Designing a minibinder for a Nocardia Ig-like domain

How does a small helical protein cover aromatic side chains on a β-sheet while also satisfying the polar loops around them? This site on an Ig-like domain-containing protein from Nocardia poses that problem. Its strands present tyrosine, phenylalanine and aliphatic side chains, while its loops offer proline rings, backbone hydrogen-bonding groups and a lysine.

The target sequence, possibly one domain of the protein: MARIINSPTSIRFATGAAALGVAATVTALAAPQAAATVTALEVAPGLSLGSHKYGTGCSYTVTARVDDNTKTVYFFEQGQGPSGFADAKPSNGVATATWTPSSTKITYIYALQPGATTVVSAAVDVGTGINLGSACVAN

The starting binder: NEYEEFWDAFMDILDENAGEEIKISKSELKKMAKLKKKALENDDLSDDQLEMLISAYKFMSKALQ

Structure prediction before any mutation:
């Protein structure tokens, strides 16, 4: 199919090398890297009056970056039970959810897709949230 | 239910390792295998839940060896 392949003698040598490279590349490309994988997990900070960027009772956007847009991303907060706090279907390699921290401590958030063999976590230093009605501020 | 018990135990393991490589004992893995089996037998799991359960167990199995 390639222009170089139209040369009969060169094609035999080039075809052998291309077939070897393509076979190896296809196997590597079909490996776990193509499986449902969360590759990054971030929590957008909010308004702060102190040293903490996140506060209990305030809501924050959590963003998961994924290799597979076809699988739902499930989000979990450390110690908050088995159901997780959100799920989201990715779009353009990104899934977002809203998280409301429940405890003033360093809190781990986990994100997983079905079929993944890795777990991505984020450590978030949560302080006291202050709900001012029109805004929610971390201290 | 047994799926929630499995997942609680799995989350405890993740918390203990704080996002580092999991450390798991043989006895802990056997506990997880029993919880996995009970969840598969007793709960009506969605396709996503089934895949998540299997993925979590595979992840822990690699952490033993």
């Amino acid at each position: 199919m390639a222009r170089i392949i139209n040369s009969p003698t060169s094609i035999r040598f080039a075809t052998g090398a291309a077939a070897l490279g393509v076979a190896a590349t296809v196997t590597a490309l079909a490996a776990p890297q193509a499986a449902a994988t969360v590759t990054a997990l971030e929590v957008a900070p909010g308004l702060s009056l102190g040293s903490h960027k996140y506060g209990t009772g305030c809501s924050y956007t959590v963003t998961a970056r994924v290799d597979d847009n076809t699988k739902t991303v499930y989000f979990f907060e450390q110690g908050q039970g088995p159901s997780g706090f959100a799920d989201a279907k990715p779009s353009n390699g990104v899934a977002t959810a809203t998280w409301t921290p429940s405890s003033t401590k360093i809190t781990y958030i986990y994100a997983l897709q079905p079929g993944a063999t890795t777990v991505v976590s984020a450590a978030v230093d949560v302080g006291t949230g202050i709900n001012l009605g029109s805004a929610c501020v971390a201290n | 239910n047994e799926y929630e018990e499995f997942w609680d135990a799995f989350m405890d393991i993740l918390d203990e390792n704080a996002g580092e490589e999991i450390k798991i004992s043989k006895s802990e893995l056997k506990k997880m295998a029993k919880l996995k089996k009970k969840a598969l037998e007793n709960d009506d799991l969605s396709d996503d839940q089934l895949e998540m359960l299997i993925s979590a167990y595979k992840f822990m199995s690699k952490a033993l060896q």

Initially, the binder's first helix lies against target F76, Q78, P82 and Y110, the following loop meets target Y108, and the third helix reaches from target K71 and Y74 to V119. All structures and outcomes here are computed, and none has been measured. Each candidate makes one swap in the incumbent, the best design so far.

1. D8S changes a first-helix aspartate that only grazes target G81 and P82. The candidate comes out ahead in the prediction and becomes the incumbent. Serine settles against target P82, although binder M11 loses contact with target Y110. A small, neutral side chain probably sits beside the proline ring more easily than a strongly hydrated carboxylate.

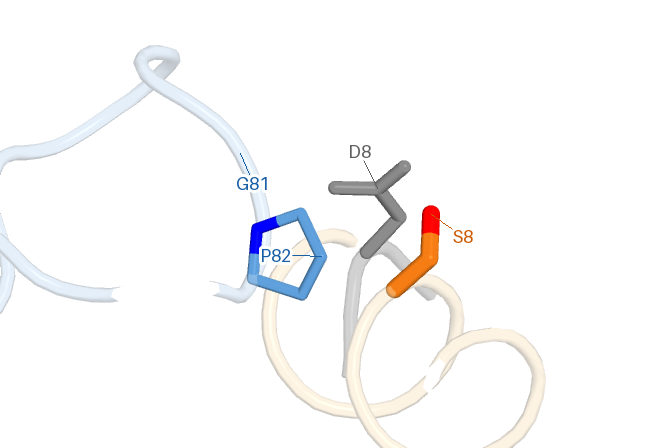
D8S beside target G81 and P82, with the old side chain gray, the new one orange and target residues blue. Only one of the repeated predictions is pictured each time, with dashes for its possible hydrogen bonds; some don't hold up in repeat predictions, and the text doesn't count them.

2. E4R reverses the charge of a first-helix residue that brushes target P82. The modelled interface improves, and the swap is kept. Arginine lies against that proline and hydrogen-bonds to target S83, suggesting that its long stem and polar tip both find a use along this loop.

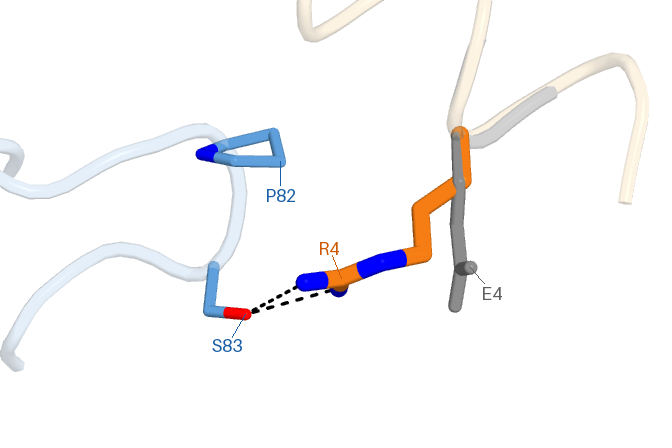
E4R near target P82 and S83, with the old binder laid onto the new pose.

3. L14D replaces a first-helix leucine that rests on target Y110 and also has a backbone hydrogen bond with it. The candidate falls far behind in the prediction and is dropped. No reliable pose emerges, so new contacts cannot be assigned. The likely cost is putting a charge where hydrocarbon covered an aromatic ring.

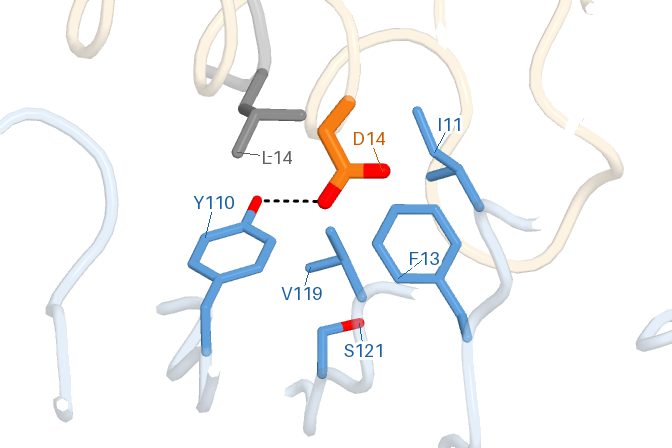
L14D with target Y110, V119 and neighboring residues.

4. D15S shortens a first-helix aspartate that touches target Q78 and hydrogen-bonds to target Y110 and the G79 backbone. It underperforms in silico, so D15 stays. Serine keeps the Q78 contact but loses the hydrogen bonds, and binder R4 loses its bond to target S83. Serine is probably too short to bridge strand and loop as the carboxylate does.

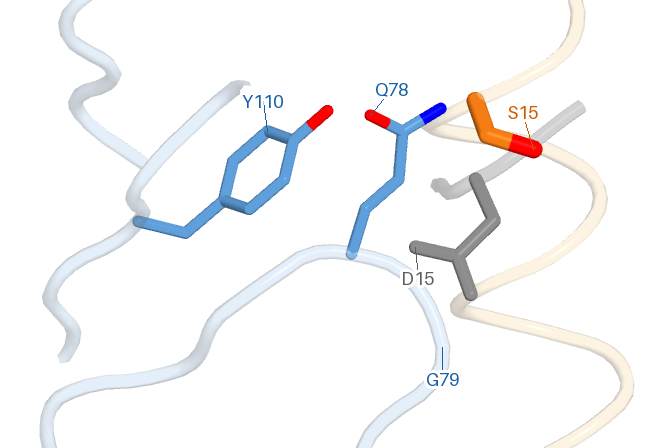
D15S among target Q78, G79 and Y110.

5. In the third helix, D48Q alters an aspartate that lies against target Y74 and P114 and hydrogen-bonds to the tyrosine. The modelled interface deteriorates, and the incumbent stands. Glutamine preserves the interactions with Y74 but leaves P114. The shorter aspartate may fit better between these rings, though its charge could also matter.

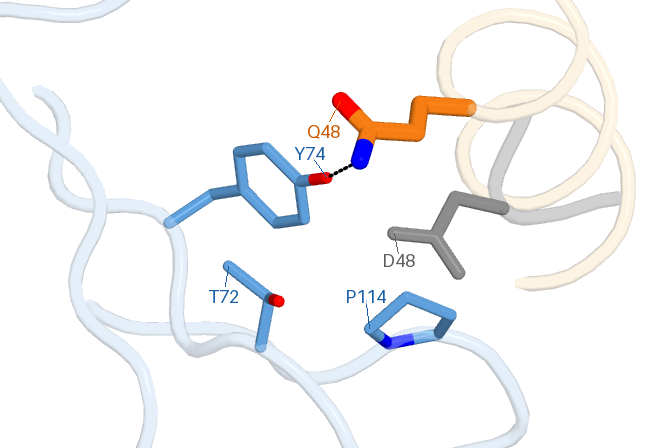
D48Q beside target T72, Y74 and P114.

6. E51A trims a third-helix glutamate that forms a salt bridge with target K71 and touches target P114. The prediction is essentially unchanged, and E51 is retained. Alanine still meets the proline but cannot pair with the lysine. The salt bridge may offer little net benefit, as is common when water competes for the charges.

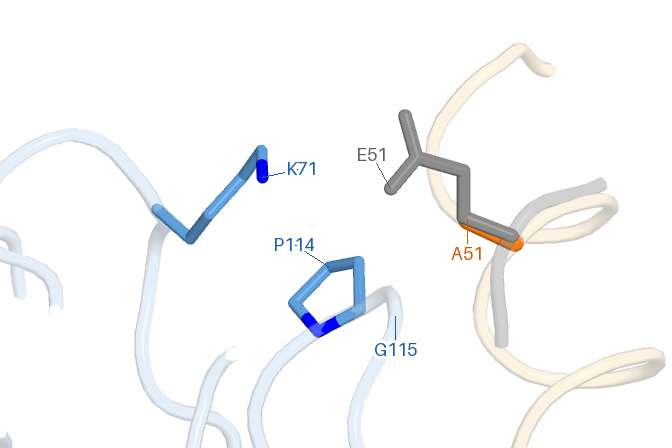
E51A with target K71, P114 and G115.

7. A18Y puts an aromatic ring in the binder's loop, where alanine contacts target Y108. This candidate underperforms badly in silico and is discarded. Its placement on the target is uncertain. Plausibly, a space that accommodates a methyl group has no room for tyrosine.

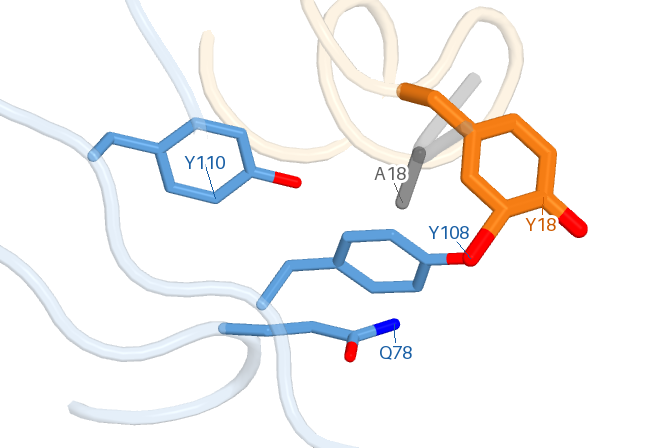
A18Y near target Q78, Y108 and Y110.

8. M11Q exchanges a first-helix methionine lying on target F76 for a polar residue of similar length. The result is far behind in the prediction, so M11 remains. There is no dependable pose to inspect, but an amide would presumably pay to shed its water against a phenyl ring that offers little in return.

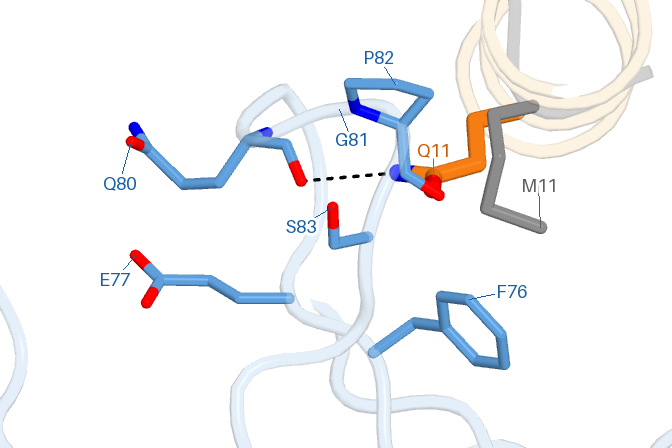
M11Q beside target F76 and the loop around P82.

9. W7M replaces the first-helix tryptophan that spans target F76 and P82. The modelled interface improves greatly, making this the new incumbent. Methionine touches only F76. Binder M11 now reaches target P82, and binder D15 gains backbone hydrogen bonds with target Q78 and Y110, while binder M52 leaves target F76. Removing the rigid indole may let the helix seat more comfortably, with the benefit appearing at other positions.

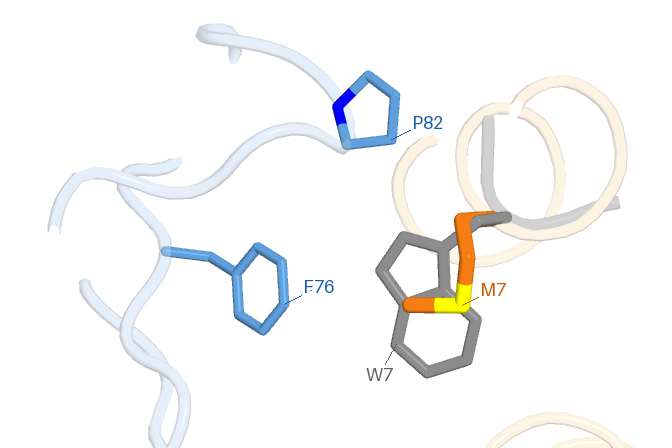
W7M with target F76 and P82.

10. G19I adds a branched side chain to a binder loop glycine that scarcely reaches target Y108. The modelled interface deteriorates sharply, and glycine stays. Isoleucine does contact Y108, and binder L14 gains contact with target V119, so the contacts do not explain the loss. The loop may need a backbone shape that is easy for glycine and strained for isoleucine.

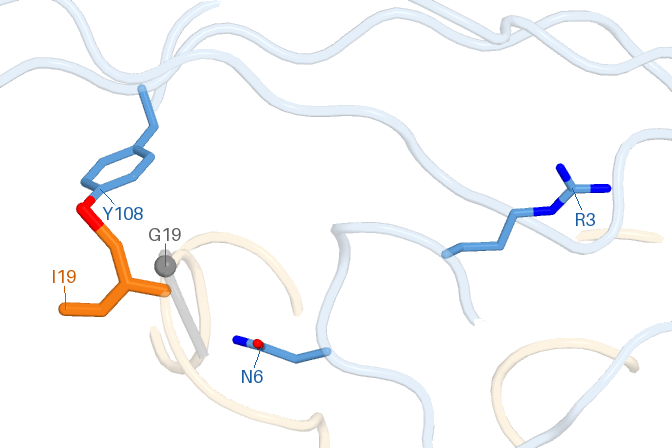
G19I near target R3, N6 and Y108.

11. E51L substitutes leucine for the glutamate that pairs with target K71 and rests on target P114. The candidate runs level with the incumbent in silico and is not adopted. Leucine keeps only the proline contact. Together with the alanine result, this suggests that neither the charge nor extra hydrocarbon brings much advantage here.

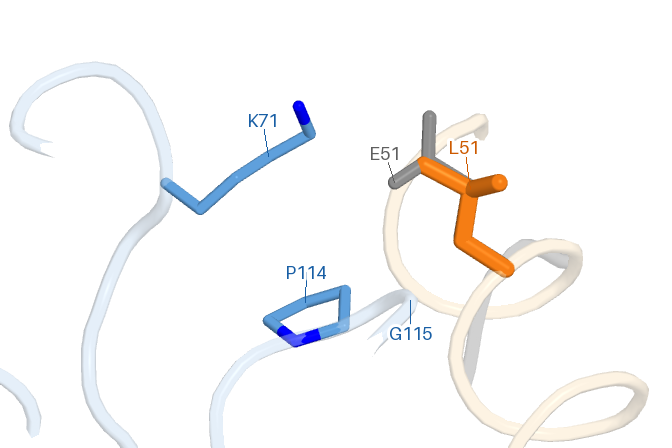
E51L beside target K71, P114 and G115.

12. M11L changes the methionine that now touches target F76, P82 and Y110. The prediction hardly moves, leaving M11 in place. Leucine contacts F76 and P82 but not Y110, and binder D15 loses its backbone hydrogen bond with target Q78. Set against glutamine, this implies that nonpolar character matters more here than exact shape.

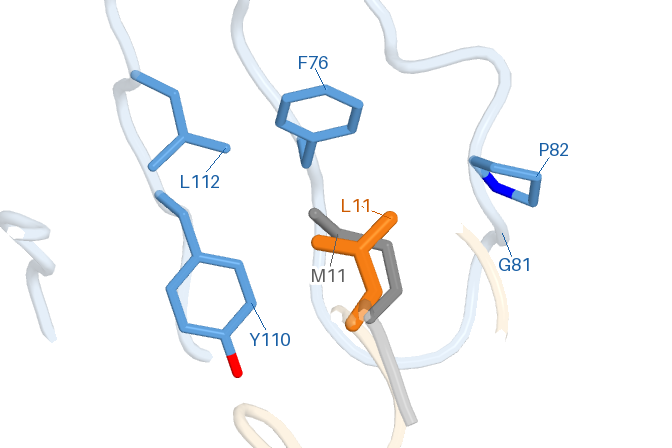
M11L among target F76, G81, P82, Y110 and L112.

13. A63V enlarges an alanine near the end of the third helix that has no persistent target contact. The modelled interface is about as good as before, and the incumbent holds. Valine finds no steady partner either, which probably explains the indifference, although binder L14 picks up target V119.

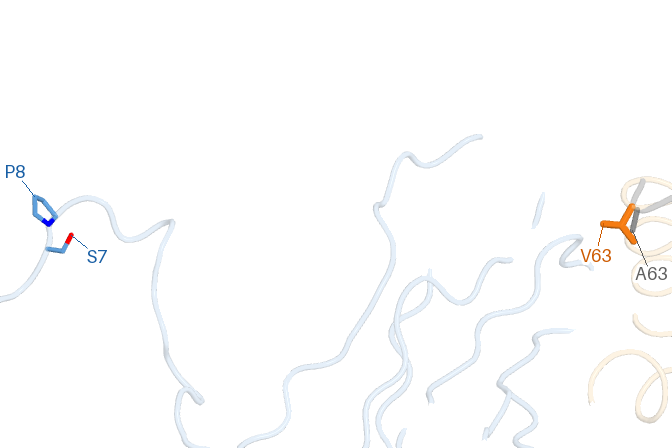
A63V with target S7 and P8.

14. S55D introduces a carboxylate at a third-helix serine that nestles against target G115 and A116 and hydrogen-bonds to their backbone. The candidate comes out far behind in the prediction and is rejected. Aspartate keeps those contacts, but the pose shifts: binder E51 gains a hydrogen bond to the target G115 backbone, while binder K58 and F59 lose target T117. Accommodating a larger, charged group so near the loop appears to displace the helix.

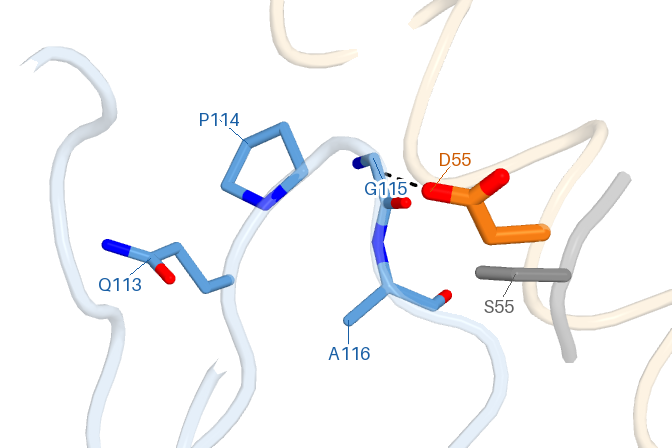
S55D beside target Q113, P114, G115 and A116.

15. F59I replaces a third-helix phenylalanine lying across target T117, T118 and V119. It outperforms the incumbent in silico and takes its place. Isoleucine stays on the threonines and leaves V119, which binder L14 now touches, while binder D15 loses its backbone hydrogen bond with target Q78. The smaller side chain may fit this edge better. The L14 contact alone is an unlikely explanation, since it also appears with G19I and A63V.

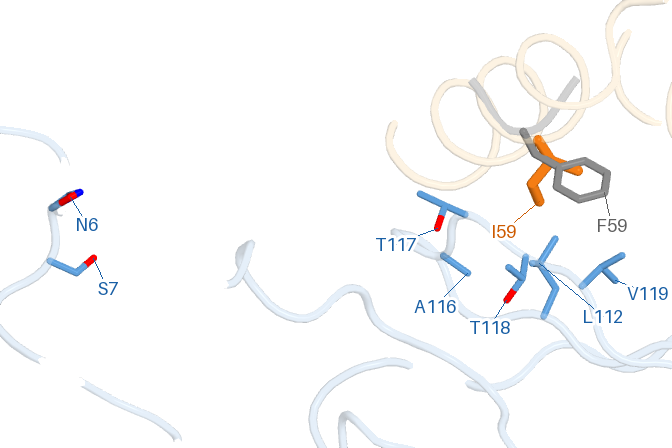
F59I with target T117, T118, V119 and surrounding residues.

16. I54V removes a methyl group from a third-helix residue that lacks lasting contact with the target. The prediction shows no real change, so I54 remains. Valine likewise stays off the target, and binder S55 loses its close fit against target G115 at no evident cost. The position seems peripheral to recognition.

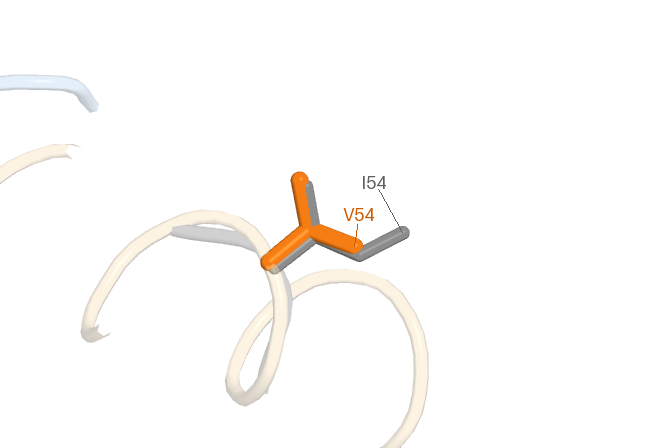
I54V, with no target residue close enough to be drawn.

The best design overall carries E4R/W7M/D8S/F59I. It comes out far ahead of the starting binder in the prediction, and its interface is modelled with confidence.

Its sequence: NEYREFMSAFMDILDENAGEEIKISKSELKKMAKLKKKALENDDLSDDQLEMLISAYKIMSKALQ

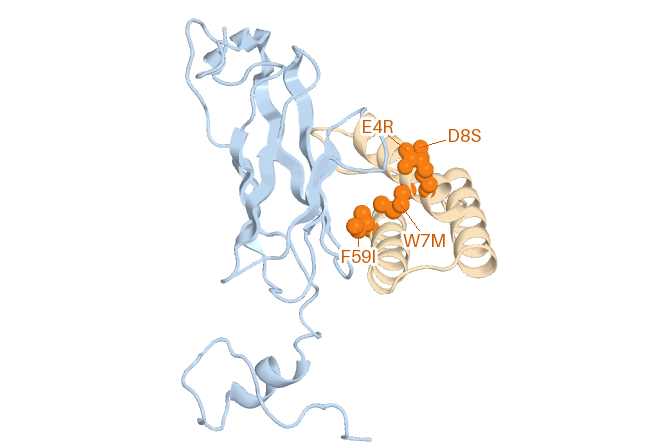
The final complex, with the target pale blue, the binder pale orange and the E4R/W7M/D8S/F59I side chains as orange spheres.

The predictions favor a nonpolar center of moderate bulk. Binder position 11 suits methionine or leucine over target F76, and position 14 suits leucine against target Y110. Methionine is preferred to tryptophan at binder position 7, although M7 is not among the final design's contacts, and isoleucine is preferred to phenylalanine at 59. Binder M52 covers target Y74, L112 and P114, and binder K62 hydrogen-bonds to the target T117 backbone, but neither is tested by a swap.

Around that center, the predictions favor polar groups of suitable reach: binder R4 for target S83, binder S8 beside target P82, binder D15 between target G79 and Y110, binder D48 at target Y74 and P114, and binder S55 against the backbone of target G115 and A116. Binder positions 51, 54 and 63 tolerate the swaps tried. The changes to avoid in the binder are polar replacements at 11 or 14, bulk at loop positions 18 and 19, a shorter side chain at 15, a longer neutral one at 48, and a carboxylate at 55.